Interviewer: The target is a bacterial adenosylcobinamide kinase: MSRIILVTGGARSGKSSFAESIYKNEKDVVYIATSRITDDEMRDRINIHRINRPLIWRTFEGTYNLFEAVKESKNYLIDCITILASNIMFDMSKDEEKISIELQREIEDKVFNEINMVIEKVKELDGNLIMVTNEVGDSIVPENHVARVYRDIIGRVNQRVAAVCNEVYIVTCGIPLRLK

The starting design is a 66-residue minibinder: GPPALTREITINGKLARIDLFERGGRLSALAEDLNKDPAQALTKAEKRWVLFRSVLMQADYASSKR

Here is the predicted structure of the unmutated complex.
């Protein structure tokens, strides 16, 4: 039976470390990295993640057709849905200052479909998938339209992904709590 | 008042500064081109990248608030 796991939490909650620890001692893991190198800070983030994970794990980097990372290996880790959504939103919104409701829906669907195709392919292999995402902060509202749209898209994507997972964890202060 | 969080980033060798301001449960961002030489100013495409980096910064800030 496939384990399809979503791990969420705030920034610096320990969520990536927890997700990686589920595959402790596993050699046959494909790490699906969604970050793009756009600037020095993003490059540093990518390098920190590379240093912190086992060298024997294979890495697939991309934004689109992520299902192509799913081959013979049984164990997969996507880090992270939040960056994936940002990248797809960047690509699809082009130069729009106002992102229409229709475009917001298209972006949300594109993000979810990329993830769902990975989920379905991993299930076909009777494999395991762990996905990392961020919690949406509810107590602070962005004033910027693009920032507000991003918040809404991530919230809805997280809900849709959680609905198709077997297990959902929230990590706070380095401590995982199982939600599903 | 002073920003709640400030970051400086380098894009294509050019400097930008992002300040986050929190007021009354709302979050806003100000992005500034720090390059003195007009020939080194951020392009339209680079400014758009800075905008999206500020969006990520805002989301991270909000997710860390309790």
């Amino acid at each position: 039976m496939s384990r399809i796991i979503l791990v969420t939490g705030g920034a610096r909650s320990g969520k990536s470390s927890f997700a990686e620890s589920i595959y402790k001692n596993e050699k046959d893991v494909v790490y699906i990295a969604t970050s793009r190198i756009t600037d020095d800070e993003m490059r540093d983030r990518i390098n920190i993640h590379r240093i912190n994970r086992p060298l024997i794990w294979r890495t697939f980097e991309g934004t689109y057709n992520l299902f192509e990372a799913v081959k013979e290996s049984k164990n997969y880790l996507i880090d992270c849905i939040t960056i994936l959504a940002s990248n797809i939103m960047f690509d699809m919104s082009k130069d729009e200052e106002k992102i229409s409701i229709e475009l917001q829906r298209e972006i949300e669907d594109k993000v979810f479909n990329e993830i769902n195709m990975v989920i379905e392919k991993v299930k076909e292999l009777d494999g395991n998938l762990i996905m990392v995402t961020n919690e949406v902060g509810d107590s602070i509202v962005p004033e910027n339209h693009v920032a507000r749209v991003y918040r809404d898209i991530i919230g809805r994507v997280n809900q849709r992904v959680a609905a198709v997972c077997n297990e959902v964890y929230i990590v706070t202060c380095g401590i995982p709590l199982r939600l599903k | 008042g002073p920003p709640a969080l400030t970051r400086e980033i380098t894009i294509n060798g050019k400097l930008a500064r992002i300040d986050l301001f929190e007021r009354g449960g709302r979050l806003s961002a100000l992005a500034e081109d720090l390059n003195k030489d007009p020939a080194q100013a951020l392009t339209k495409a680079e400014k758009r990248w800075v905008l999206f980096r500020s969006v990520l910064m805002q989301a991270d800030y909000a997710s860390s608030k309790r």

Where do they meet?

Designer: The binder's helix lies across a surface that includes target Ile83, Phe90 and Tyr150. Its first strand makes backbone hydrogen bonds with target Asp40, and its third with the target loop carrying Val141 and Glu143. All structures and binding effects here are computed, not measured.

Interviewer: Each change is made to the best binder so far, the reference. What does p.Ile9Ala do?

Designer: It is predicted to be strongly deleterious. Ile9, on the first strand, rests against target Glu41, and with alanine no reliable binding arrangement emerges. The larger side chain probably helps seat this strand.

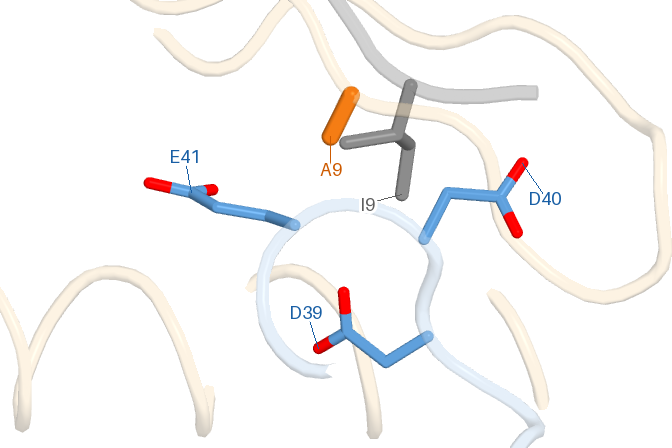
The p.Ile9Ala change, with the old side chain gray, the new one orange, and target Asp39, Asp40 and Glu41 blue. Each close-up shows one of several predicted models, with close polar atoms joined by dashes; a bond that most other predictions lack is treated as absent in the text.

Interviewer: And p.Arg48Leu, in the helix?

Designer: The prediction is deleterious. Leucine still touches target Phe90 and Lys94, but cannot make arginine's hydrogen bonds to Ser93 and the Lys94 backbone, and the binder shifts. Packing alone seems insufficient here.

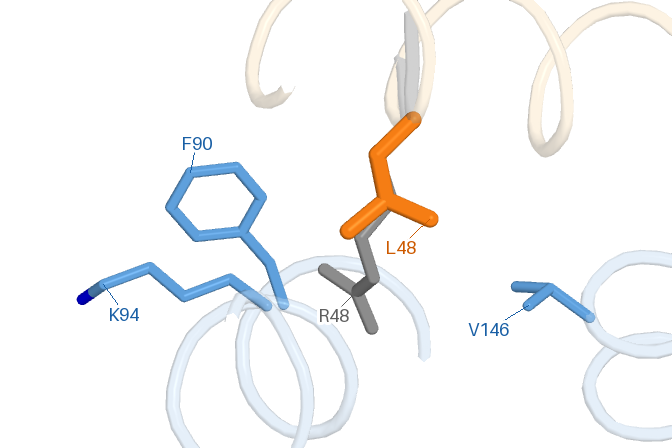
The p.Arg48Leu change near target Phe90 and Lys94, with the old binder overlaid on the new pose.

Interviewer: What about p.Ser28Ala, on the third strand?

Designer: That is predicted to be deleterious too. Both residues touch target Glu143, so the local contact doesn't explain it. Elsewhere, the binder loses a backbone bond to target Val141 and packing against Ile140 and Tyr150.

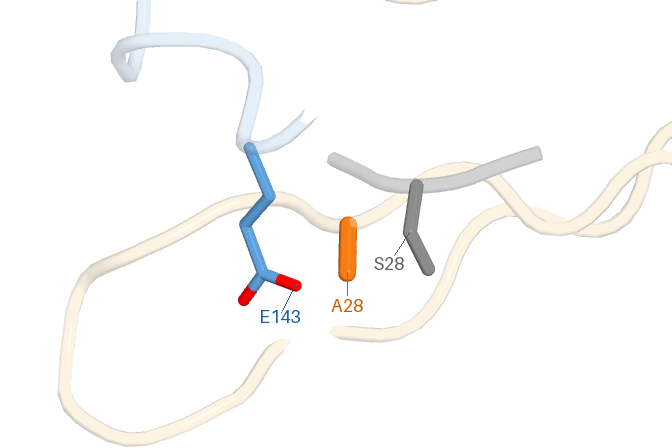
The p.Ser28Ala change beside target Glu143.

Interviewer: How does p.Ser63Met fare, late in the helix?

Designer: Its computed effect is deleterious. Serine touches target Gly10 and hydrogen-bonds to the Ala11 backbone, whereas methionine lies against Glu135. Binder Asp60 also loses its bond to target Asn134. A small polar group may fit this spot better.

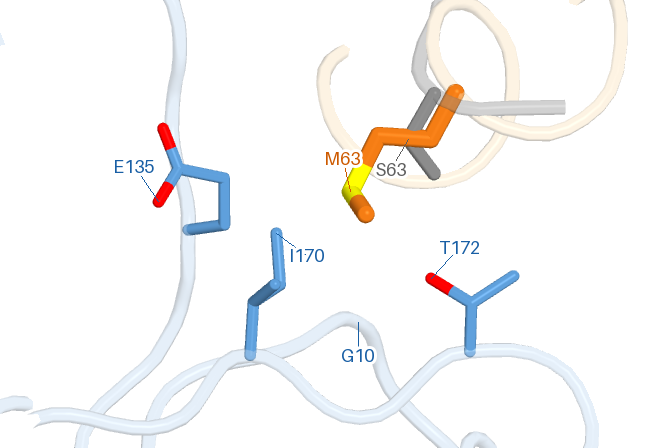
The p.Ser63Met change near target Gly10 and Glu135, with the old binder overlaid on the new pose.

Interviewer: And p.Leu27Tyr, on the third strand?

Designer: It is predicted to be neutral. The binder shifts, and this residue's backbone bonds move from target Val141 and Glu143 to Ser139 and Val141. Either side chain covers target Ile140. The starting design remains the reference.

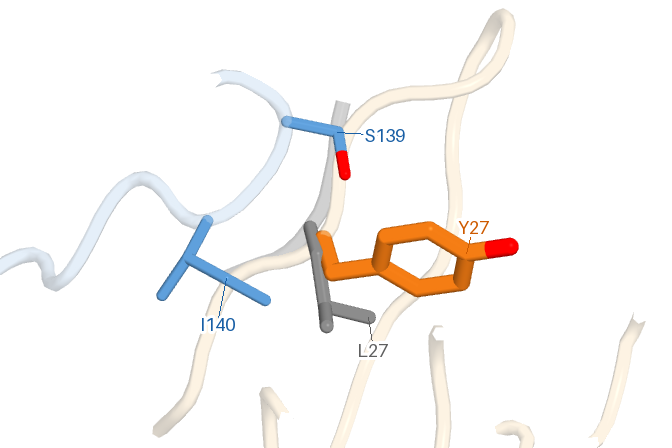
The p.Leu27Tyr change by target Ser139 and Ile140, with the old binder overlaid on the new pose.

Interviewer: What happens with p.Trp49Lys, in the helix?

Designer: This change is predicted to be beneficial, and the design becomes the reference. Lysine keeps tryptophan's contact with target Phe90 but drops Thr38. Meanwhile, binder Ile9 reaches target Asp39, and binder Asp60 forms a salt bridge with target Arg45. Removing the bulky ring may let the interface settle.

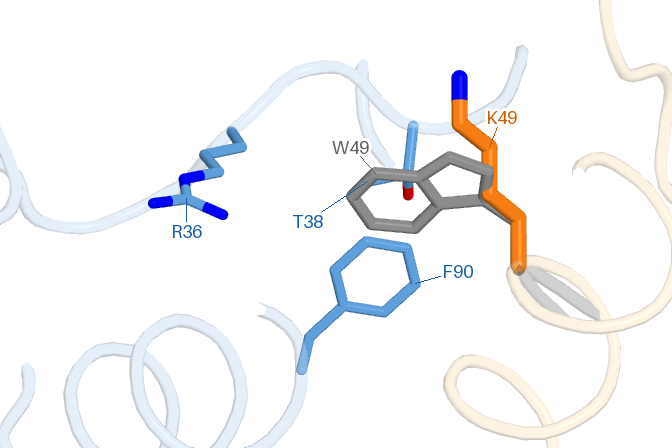
The p.Trp49Lys change among target Arg36, Thr38 and Phe90.

Interviewer: And p.Gln58Lys, further along?

Designer: The prediction is severely deleterious. Glutamine only grazes target Pro142 and Ala147, yet with lysine the binder cannot be placed with confidence. Such light contacts don't explain the loss, though a charge may be poorly tolerated here.

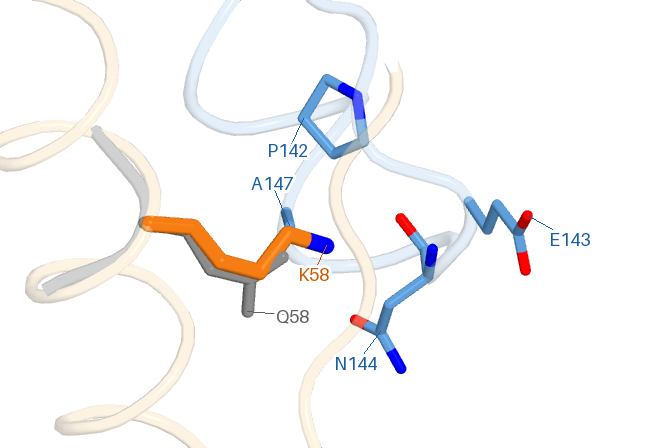
The p.Gln58Lys change near target Pro142 and Ala147, with the variant overlaid on the earlier pose.

Interviewer: What of p.Glu22Trp, on the second strand?

Designer: It is expected to be deleterious. Tryptophan leans on target Ile140, which glutamate only brushes, but binder Tyr61 and Lys65 lose their contacts there, and binder Gly25 loses its backbone bond to target Val141. The ring may displace its neighbours.

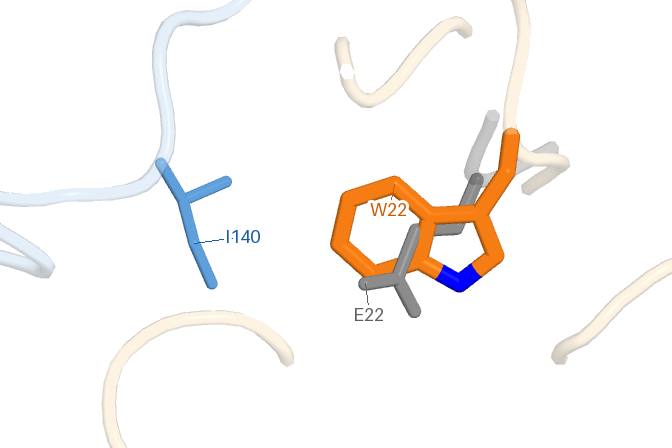
The p.Glu22Trp change beside target Ile140.

Interviewer: Back in the helix, what about p.Phe52Tyr?

Designer: Neutral is the prediction, so the reference stays. The ring still sits against target Met89, Phe90 and Val146, and its hydroxyl bonds to Ser93. Binder Thr10 loses a hydrogen bond to target Asp40, perhaps offsetting that.

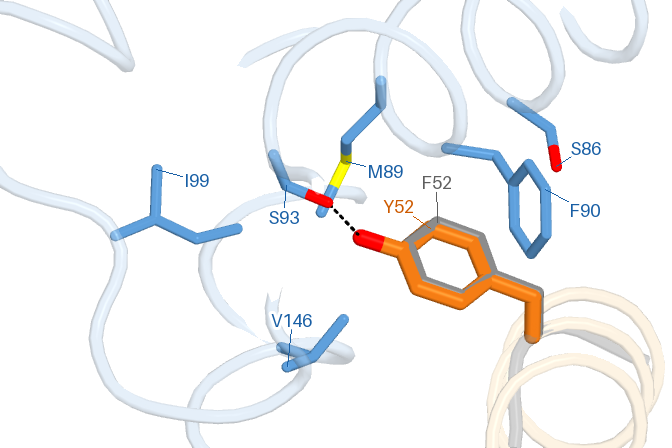
The p.Phe52Tyr change among target Met89, Phe90, Ser93 and Val146.

Interviewer: And p.Arg26Tyr, on the third strand?

Designer: It is predicted to make little difference. Tyrosine keeps arginine's contact with target Glu143 and adds Val141, suggesting that the positive charge is dispensable.

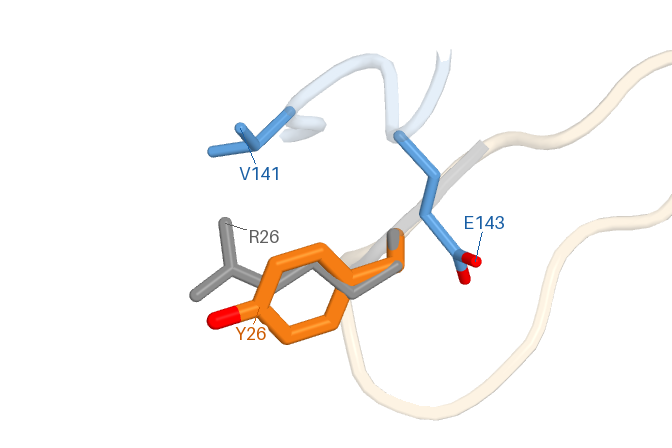
The p.Arg26Tyr change by target Val141 and Glu143.

Interviewer: What does p.Lys65Arg do, in the loop after the helix?

Designer: The modelled effect is neutral. Both long, positive side chains rest on target Ile140, although binder Thr10 loses a hydrogen bond to target Asp40.

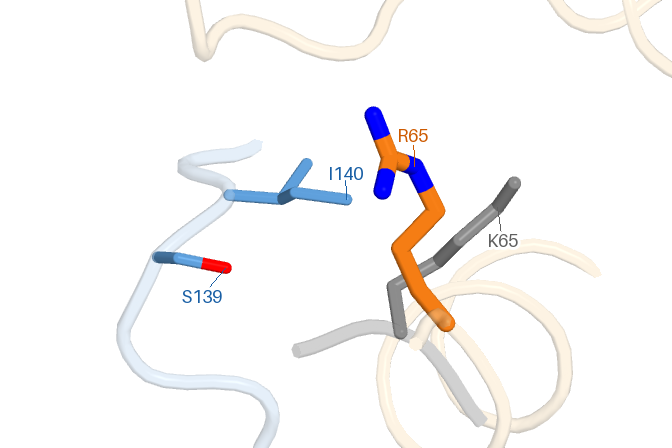
The p.Lys65Arg change near target Ser139 and Ile140.

Interviewer: How about p.Leu27Asn together with p.Lys44Arg?

Designer: The pair is predicted to be deleterious. Asn27 retains leucine's backbone bonds and its contact with target Ile140. In the helix, Arg44 skims target Asp95, where lysine has no stable contact. Polar asparagine may suit the greasy Ile140 less well, but neither change is isolated.

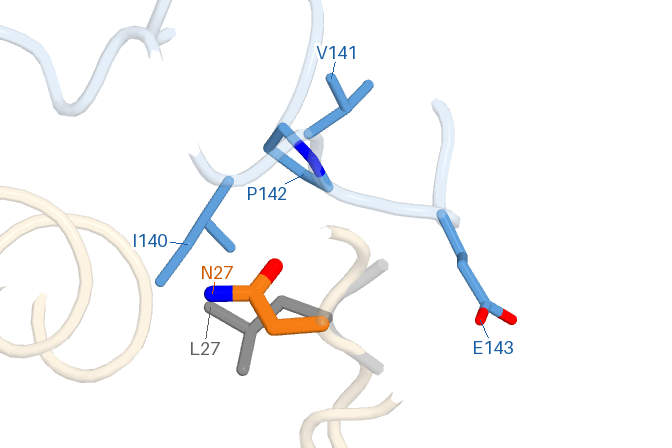
The p.Leu27Asn change alongside target Ile140, Val141 and Glu143.

Interviewer: And p.Lys65Ile?

Designer: That is predicted to be neutral. Isoleucine gives up the contact with target Ile140, so this loop position apparently contributes little. The reference still carries only p.Trp49Lys.

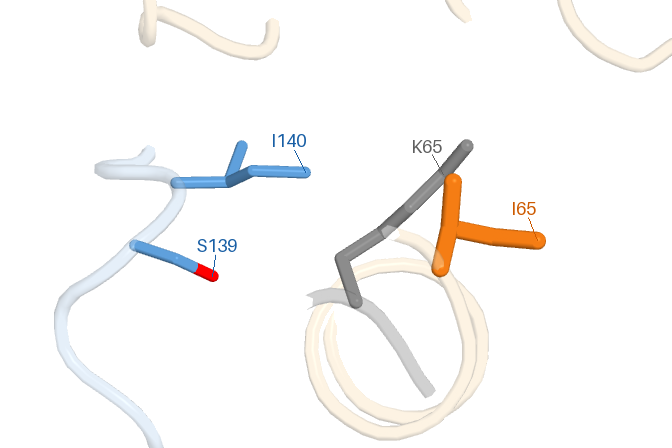
The p.Lys65Ile change near target Ser139 and Ile140.

Interviewer: What comes of p.Phe52Gln?

Designer: A beneficial effect is predicted, making this design the reference. Glutamine gives up the ring's contacts with target Met89 and Val146, keeps Phe90, and hydrogen-bonds to Ser86 and Asn87. Its amide can both donate and accept hydrogen bonds, plausibly satisfying polar groups that neither phenylalanine nor tyrosine bonds to. Binder Lys44 also gains a salt bridge with target Asp95.

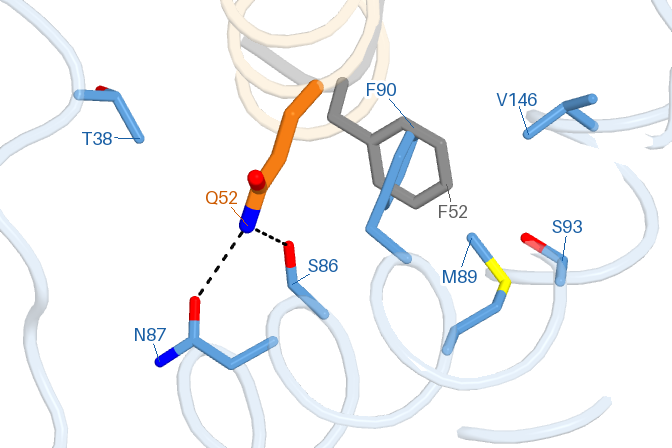
The p.Phe52Gln change among target Ser86, Asn87 and Phe90.

Interviewer: And p.Ala59Leu, also in the helix?

Designer: It is computed to be neutral and is not kept. Leucine extends alanine's contact with target Tyr150 to Asn134 and Val136. There seems to be room, but filling it brings no clear gain.

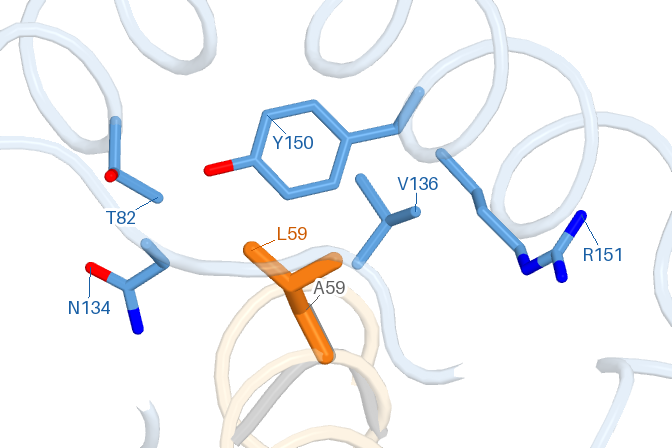
The p.Ala59Leu change among target Asn134, Val136 and Tyr150.

Interviewer: What about p.Ala59Leu with p.Asp60Glu?

Designer: Together they are predicted to be beneficial, and both enter the reference. Leu59 adds target Arg151 to the Tyr150 contact. Glu60 gives up aspartate's contacts with target Ala11 and Asn134 and forms a salt bridge with Arg45, which its longer side chain may reach more comfortably. Since leucine alone is neutral, the gain points to glutamate, by itself or in partnership with leucine.

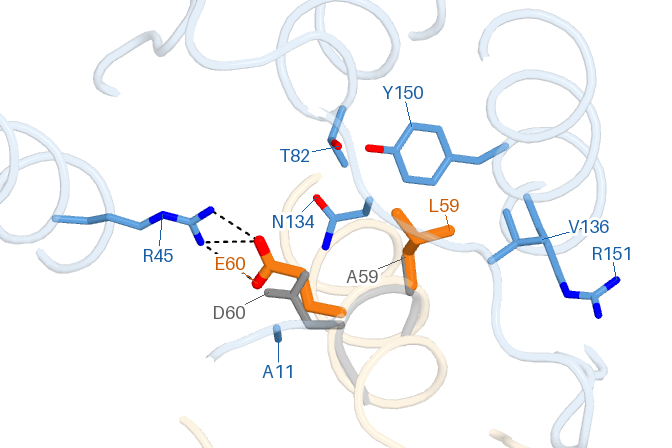
The p.Ala59Leu and p.Asp60Glu changes near target Arg45, Tyr150 and Arg151.

Interviewer: Which design is best overall?

Designer: That one, which is predicted to be far better than the start. It carries p.Trp49Lys, p.Phe52Gln, p.Ala59Leu and p.Asp60Glu: GPPALTREITINGKLARIDLFERGGRLSALAEDLNKDPAQALTKAEKRKVLQRSVLMQLEYASSKR

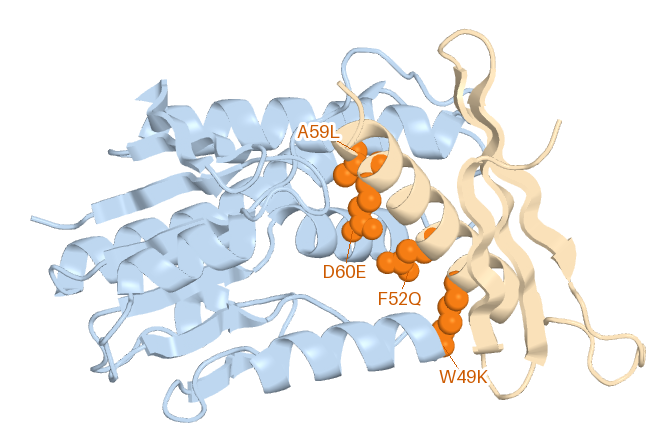
The whole final complex, with the target pale blue, the binder pale orange and side chains that differ from the start as orange spheres.

Interviewer: So what does this target want from a binder?

Designer: The predictions favor a helix that combines packing with well-placed polar groups. Binder Leu51, Val55, Leu56 and Leu59 together cover target Ile83, Phe90 and Tyr150. Around them, binder Arg48 bonds to target Ser93, the Gln52 amide to target Ser86 and Asn87, acidic Glu60 to target Arg45, and small Ser63 to the target Ala11 backbone. At binder position 49, lysine is preferred to tryptophan.

On the strands, they favor keeping the backbone bonds to target Asp40 and the Val141 loop, along with binder Ile9, Ser28 and probably leucine or tyrosine at 27. Binder positions 26 and 65 look tolerant. The changes to avoid are alanine at 9 or 28, lysine at 58, tryptophan at 22, and hydrophobic replacements that remove the hydrogen bonds at 48 or 63.